User: The target is very short patch repair endonuclease from an unclassified Mesorhizobium.

Target sequence: MMTSRSEAMDAGVSARMRKQRVADTQAETLVRTALFAVGIRYRKHWPVPGRRRRTIDIAMPGRKLAIFIDGCFWHGCEVHKTVPRSNEAWWRAKLDENRRRDHETTELLVGQGWKVLRFWEHDRSSEVVAAVIRSISEMDAYNG

Starting nanobody, numbered sequentially along the chain: EVQLVESGGGLVQAGGSLRLSCVASGIPISRLFLAWYRQPPGNERDWVATIQGGYIVYADSVKGRFTVSRDNAKNTLYLQMNSLEPEDTATYYCWDYNRRIWGQGTLVTVSS

The two are predicted to dock like this:
């Protein structure tokens, strides 16, 4: 019983994870392309200090600016949050774990002096770029 | 080598207007990642506005009053300042983000 449900969960989970990974890559790529087009330099998938298995989607290590582009499904966006009908308990637990991890990563980075910006995949890349420009501008005023 | 030279500062009464210029040399201004900053007397430098690639972002304190524009033929960045207040008194600087170069600054004094 448990094994049979677990195998069905694994198959359904794998299919959805592959679909979500593609969407996450596309959203991130749109933002990175927009940042590159305006001449903002960054590192992609930069290791989180102290958590080598975790990465910052878009990082400016010299400024200690970390930018995350969160998939609506995977990170529990309040607007697009949906829990799959199949394996609901498993998916709720997974989404809760992801939110806990996001919070932990943000607190770790903030505690190390990083500024952390989190955006949803549904956010317009133009709005993300404007917010990044604002953050860089405010940070450089102090250090300039 | 890129150089930035500001001008257009001066004394103006509160409620008045002034236009600052930042002339760039060395590279076409359309390819520069530029901003206006200001340093009030005795205070830290504050961000005013940034322009790059069709994006213009303003500090909250100047929104609706200040406008940034470019003239590519003159290789010049402008800051149009309207409804000036005594709190806008500062030395205004042009900044190149990628090369980390400041201009010399131009002083704006707003009298009450």
């Amino acid at each position: 019983m448990m094994t049979s449900r677990s195998e069905a969960m694994d198959a359904g989970v794998s299919a959805r994870m592959r679909k979500q990974r593609v969407a996450d890559t596309q959203a991130e790529t749109l933002v990175r392309t927009a940042l590159f087009a305006v001449g903002i330099r960054y590192r992609k998938h930069w290791p989180v200090p102290g958590r080598r298995r975790r990465t910052i989607d878009i990082a400016m290590p010299g400024r200690k600016l970390a930018i995350f582009i969160d998939g609506c499904f995977w990170h529990g966006c309040e607007v697009h949050k949906t829990v799959p009908r199949s394996n609901e308990a498993w998916w709720r637990a997974k989404l809760d774990e992801n939110r806990r991890r996001d919070h932990e990563t943000t607190e770790l980075l903030v505690g190390q002096g990083w500024k952390v910006l989190r955006f949803w995949e549904h956010d317009r890349s133009s709005e993300v770029v404007a917010a990044v420009i604002r953050s860089i501008s405010e940070m450089d005023a102090y250090n300039g | 080598e890129v150089q930035l030279v500001e001008s257009g500062g001066g004394l103006v009464q509160a409620g008045g207007s002034l236009r600052l210029s930042c002339v760039a040399s060395g590279i076409p201004i359309s390819r520069l990642f530029l901003a206006w900053y200001r340093q009030p007397p005795g205070n830290e430098r504050d961000w005013v506005a940034t322009i790059q690639g069709g994006y213009i972002v303003y500090a909250d304190s100047v929104k609706g009053r200040f406008t940034v524009s470019r003239d590519n033929a003159k290789n010049t960045l402008y800051l149009q300042m309207n409804s000036l207040e005594p709190e806008d008194t500062a030395t205004y600087y042009c900044w190149d983000y990628n090369r980390r170069i400041w201009g010399q600054g131009t002083l704006v004094t707003v009298s009450s």

All structures and binding outcomes here are computed predictions, not measurements.

What does T50Q in the binder's CDR2 do?

Reply: This design is predicted to bind far worse. T50 rests against target I133 and hydrogen-bonds to target S137, whereas with glutamine the binder has no reliable placement. The longer side chain may not fit so close to the target helix. The starting design remains the parent.

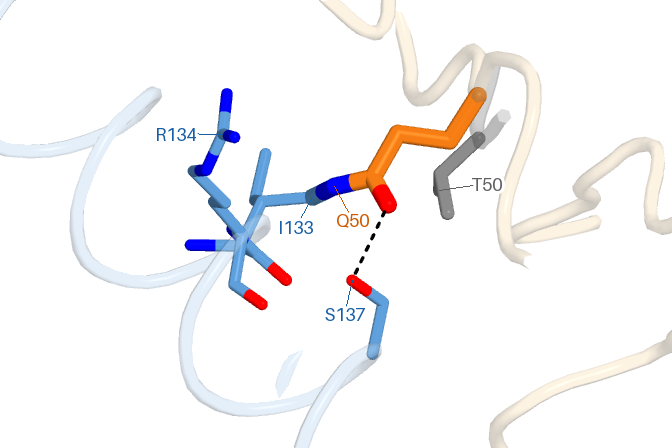
T50Q, with the old side chain in gray, the new one in orange, and target I133, R134 and S137 in blue. Dashes in these pictures mark polar contacts in a single prediction; only those that persist from model to model count as bonds in the text.

User: What about A59S, also in CDR2?

Reply: The calculation favors it, so S59 is carried forward. Both alanine and serine only graze target R134, and the contacts do not explain the gain.

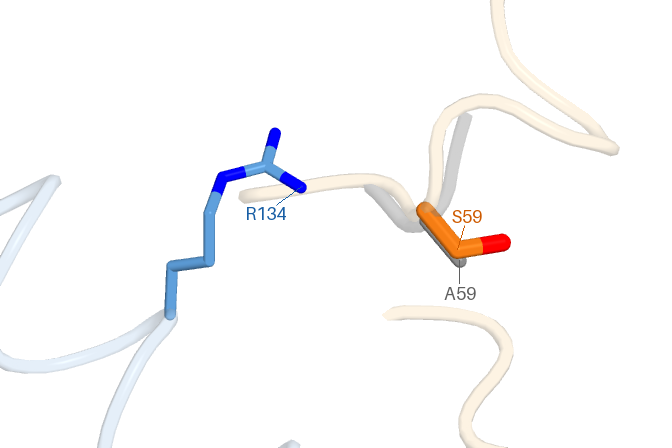
A59S beside target R134.

User: How does R100L in CDR3 fare?

Reply: It is predicted to bind more weakly. In the parent, R100 lies near another positive charge, target R63, while leucine makes no lasting contact. Removing that repulsion might be expected to help, so these contacts leave the loss unexplained. R100 stays.

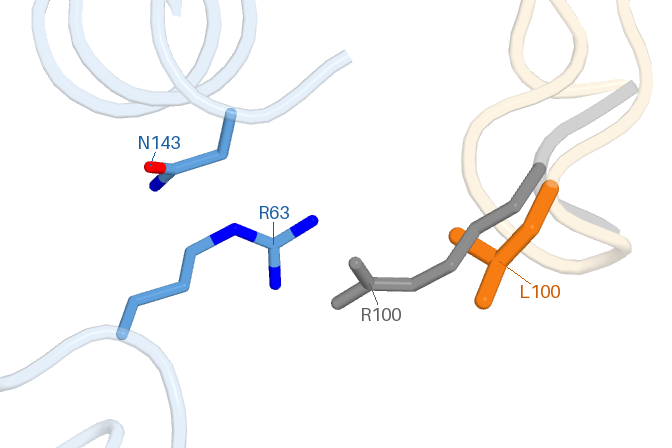
R100L with target R63 and N143.

User: And T50L?

Reply: The calculation strongly disfavors it. Threonine's contact with target I133 and hydrogen bond to target S137 give way to a complex that cannot be modelled with confidence. Since polar glutamine and nonpolar leucine both fare badly, the site probably needs threonine's small size, its hydroxyl, or both. T50 is kept.

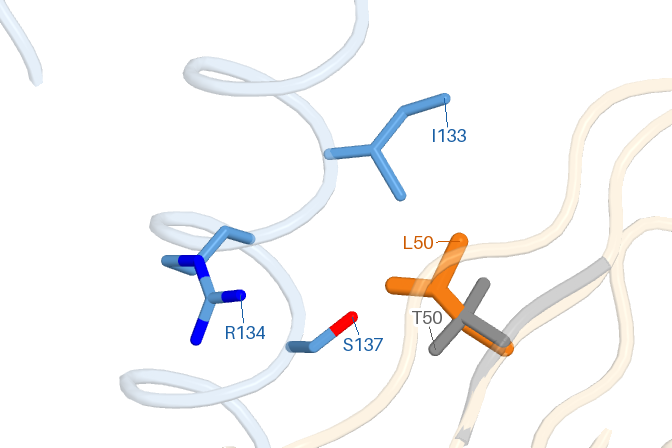
T50L overlaid on the parent's pose, with target I133, R134 and S137.

User: What happens with Y97H in CDR3?

Reply: This design is predicted to bind more tightly and becomes the parent. Y97 lies against target I136, S137 and D140 and hydrogen-bonds to S137. Histidine keeps those neighbors, loses that bond and adds a backbone hydrogen bond with target R63. Elsewhere, binder Y37 settles against target S137, and binder W95 touches and hydrogen-bonds to target D140. A ring without tyrosine's projecting hydroxyl may sit more comfortably here.

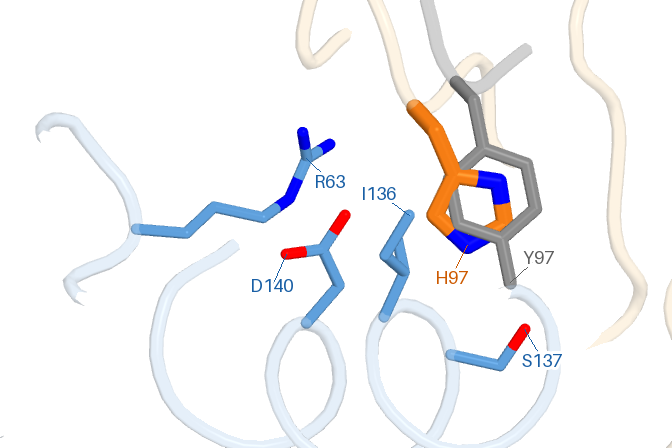
Y97H with target R63, I136, S137 and D140.

User: What does H97D do at the same position?

Reply: Binding is predicted to be much weaker, so H97 stays. Histidine covers target I136, S137 and D140, but the aspartate design has no dependable binding arrangement. A likely reason is that it removes the ring and brings a negative charge close to target D140.

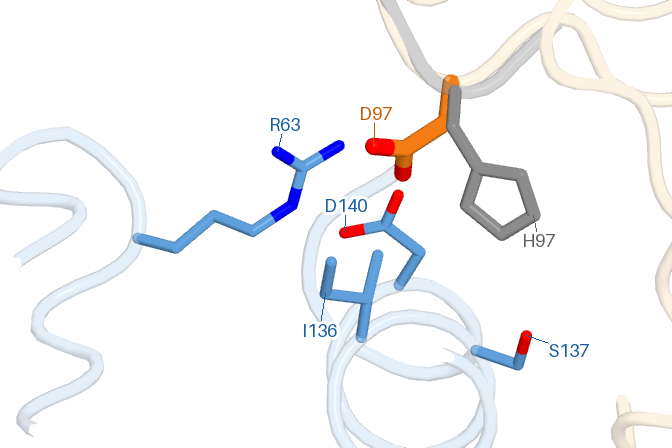
H97D overlaid on the parent's pose, with target R63, I136, S137 and D140.

User: How about Q52W in CDR2?

Reply: Predicted binding is about the same. Q52 touches target V38 and hydrogen-bonds to its backbone. Tryptophan does both and also reaches the nonpolar target residues I40, I133 and I136. However, binder V57 loses target R134, and binder H97 loses target I136 and its bond with target R63. These changes may cancel out, and the parent keeps Q52.

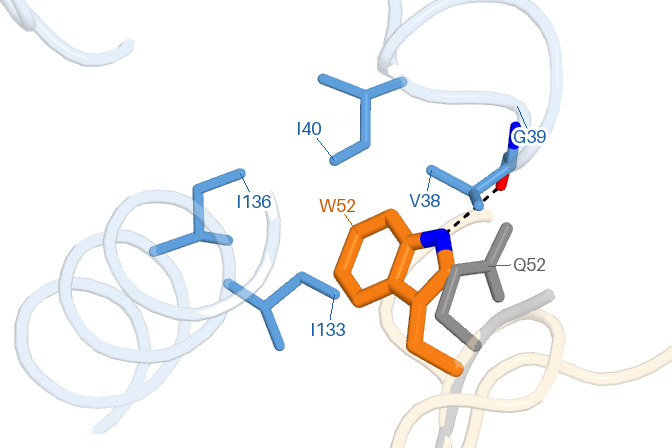
Q52W with target V38, G39, I40, I133 and I136.

User: What if F33N and L34M in CDR1 are combined with G53D in CDR2 and H97Y in CDR3?

Reply: That design is predicted to bind far worse and is set aside. In the parent, F33 touches target I136, L34 has no consistent contact, G53 grazes target V38, and H97 lies over target I136, S137 and D140. The altered binder cannot be placed reliably. H97Y reverses an earlier gain, but the size of this loss cannot be assigned to any one substitution.

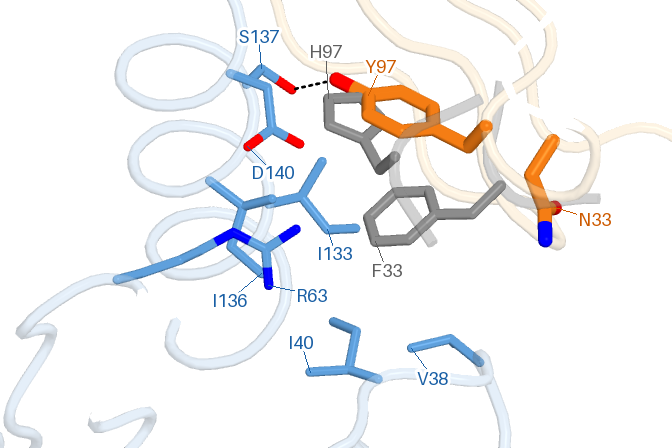
H97Y and F33N with target V38, I40, R63, I133, I136, S137 and D140.

User: And H97F alone?

Reply: It is predicted to bind about as well as the parent, which keeps H97. Phenylalanine covers target I136, S137 and D140 without the backbone bond to target R63, while binder R100 and W102 gain hydrogen bonds to target N143. This suggests that the ring's fit matters more than histidine's polarity.

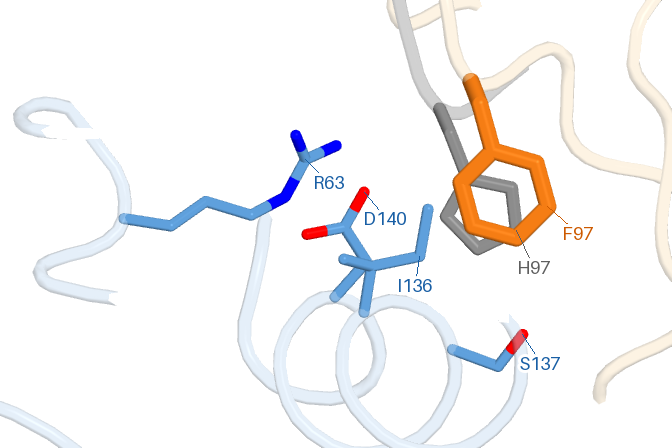
H97F with target R63, I136, S137 and D140.

User: What does Y58R in CDR2 do?

Reply: The calculation has no clear preference, and Y58 stays. Both residues hydrogen-bond to target R134 through their own backbone, which may explain why this side-chain swap matters little. Binder V57 loses its contact with target R134 at no evident cost.

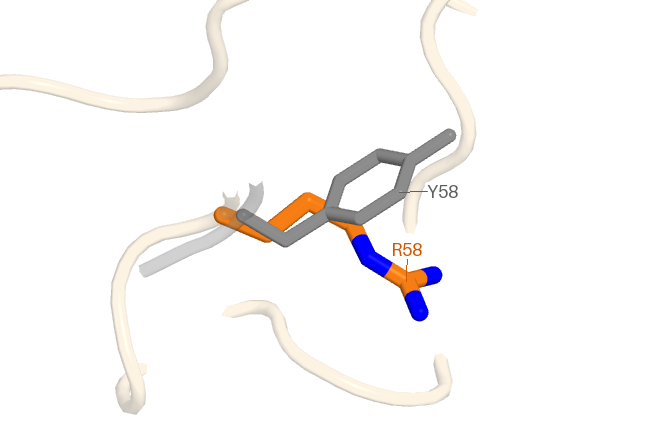
Y58R, with no target residue near enough to be drawn.

User: How does G53P fare?

Reply: Predicted binding is essentially unchanged, so G53 remains. Glycine and proline each only brush target V38. This spot in CDR2 seems to tolerate a stiffer backbone without benefiting from it.

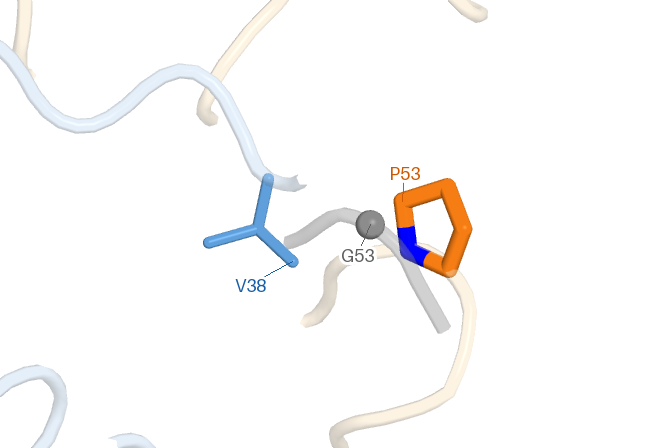
G53P beside target V38.

User: What about F33Y?

Reply: It is neither favored nor disfavored, and F33 is retained. The ring's contact moves from target I136 to target V38 and G39. Binder W95 loses its contacts with target D140, and binder H97 loses its bond with target R63. Those interactions appeared with Y97H, but this result suggests that they are not essential.

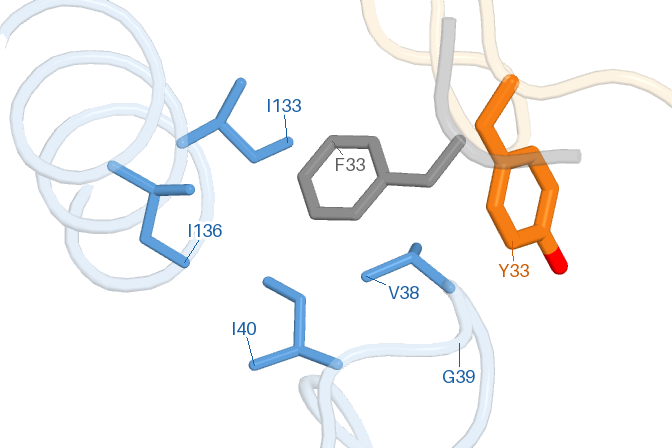
F33Y with target V38, G39, I40, I133 and I136.

User: And Q52N?

Reply: This design is predicted to bind much like the parent. The shorter amide still touches target V38 and hydrogen-bonds to its backbone, so glutamine's extra length appears unnecessary. The substitution is not carried forward.

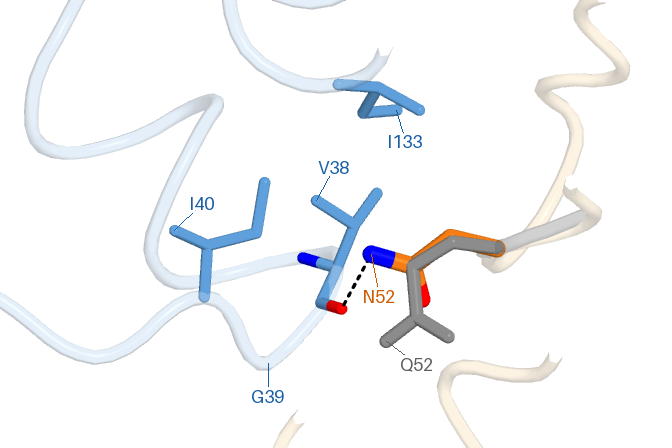
Q52N with target V38, G39, I40 and I133.

User: What happens with Y55F in CDR2?

Reply: There is no real change in predicted binding, and Y55 stays. Either ring lies across target V38, S126, V129, A130 and I133. On this largely nonpolar patch, the ring probably does the work and the hydroxyl adds little.

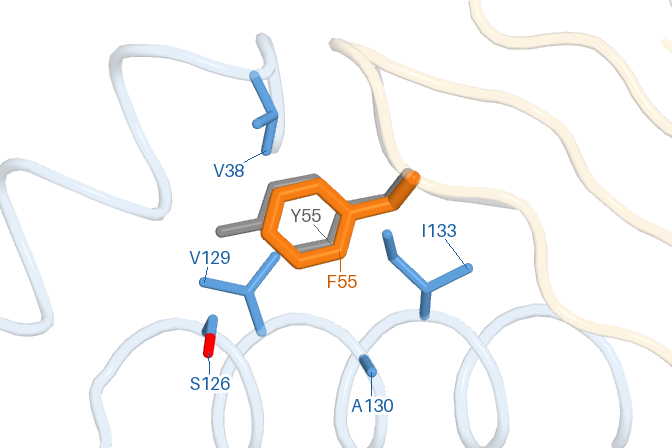
Y55F with target V38, S126, V129, A130 and I133.

User: How do Q52W, V57I and Y58D in CDR2 fare together with H97F?

Reply: The combination is predicted to bind better, and all four substitutions enter the parent. W52 keeps glutamine's interactions with target V38 and adds target I40, I133 and I136. Like valine, I57 meets target A130, I133 and R134, and D58 preserves the backbone bond to R134. F97 still covers target I136, S137 and D140 but drops the bond with target R63. Binder R45, W95 and R100 all gain contacts with target N143.

Fuller nonpolar coverage may help, as might a negative charge in the vicinity of target R134. Still, Q52W and H97F each change little alone, and the other two are not tested separately, so the credit belongs to the set.

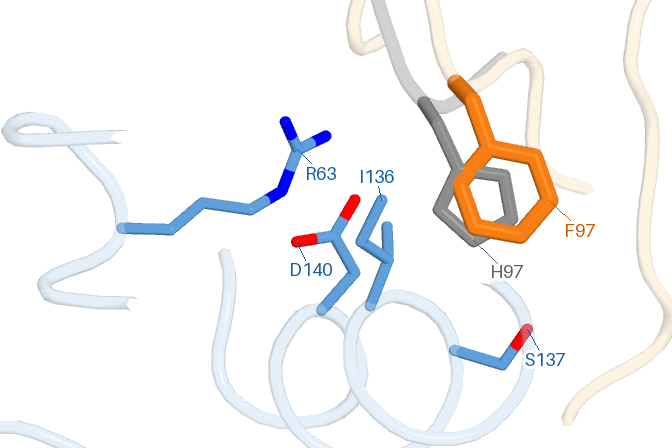
H97F in the combined design, with target R63, I136, S137 and D140.

User: What about F33S, W52Q, D58R and R100W together?

Reply: They are strongly disfavored by the calculation, and the parent stands. F33 rests on target G39, whereas serine only skims target V38. Q52 keeps the bond to the target V38 backbone but, of tryptophan's nonpolar contacts, holds only target I40. R58 retains the backbone bond to target R134, and W100 leans on target N143 where arginine forms a hydrogen bond. Binder R45 and W95 also lose target N143, and binder F97 loses target D140. Removing the rings at binder positions 33 and 52 may leave nonpolar surface uncovered, though no single cause is isolated.

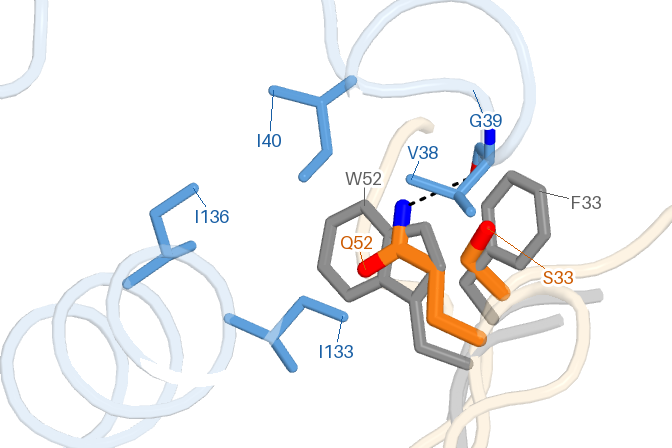
W52Q and F33S with target V38, G39, I40, I133 and I136.

User: What does I57S do?

Reply: It is predicted to bind far more weakly, so I57 is kept. Isoleucine fits against target A130, I133 and R134, while serine scarcely reaches the first two. Binder W52 shifts toward target V129 and A130, losing target I40, I136 and the bond to the V38 backbone, and binder F33 picks up target I40. A branched nonpolar side chain here probably both covers the helix and helps hold CDR2 in position.

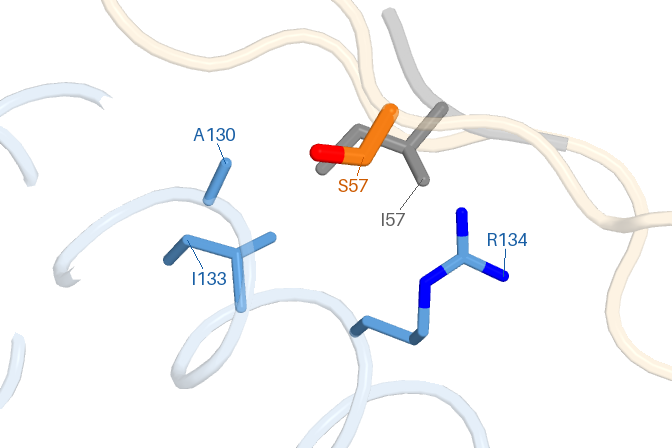
I57S with target A130, I133 and R134.

User: Which design is best overall?

Reply: It is the one carrying Q52W, V57I, Y58D, A59S and Y97F relative to the start. It is predicted to bind far better than the starting nanobody, with moderate confidence in the modelled interface.

Its sequence is: EVQLVESGGGLVQAGGSLRLSCVASGIPISRLFLAWYRQPPGNERDWVATIWGGYIIDSDSVKGRFTVSRDNAKNTLYLQMNSLEPEDTATYYCWDFNRRIWGQGTLVTVSS

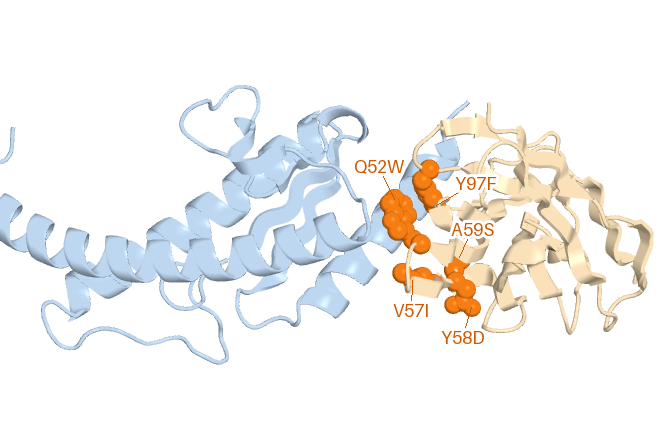
The whole final complex, with the target in pale blue, the binder in pale orange, and side chains that differ from the start as orange spheres.

User: What does this target want from a binder?

Reply: The predictions favor nonpolar coverage of the target helix around A130, I133 and I136, together with neighboring target V38 and I40. On the binder, that means a branched hydrophobic residue at 57, an aromatic ring at 55, and histidine or phenylalanine at 97. Binder position 52 accepts glutamine, asparagine or tryptophan, all of which hydrogen-bond to the target V38 backbone, with tryptophan covering the most surface.

The favored polar contacts include a compact threonine at binder position 50 bonding to target S137, and the backbone of binder position 58 bonding to target R134, which several side chains allow. Serine at 59 and arginine at 100 of the binder are also preferred, for unclear reasons. Binder Y37, R45, W47, W95 and W102 line the target from R134 to N143, though their side-chain preferences are untested.

The calculation disfavors glutamine or leucine at binder position 50, serine at 57, aspartate at 97 and, less sharply, leucine at 100 and tyrosine at 97. Both designs that remove the ring at binder position 33 are also predicted to bind far worse, so keeping it aromatic is prudent, although other substitutions accompany its loss each time.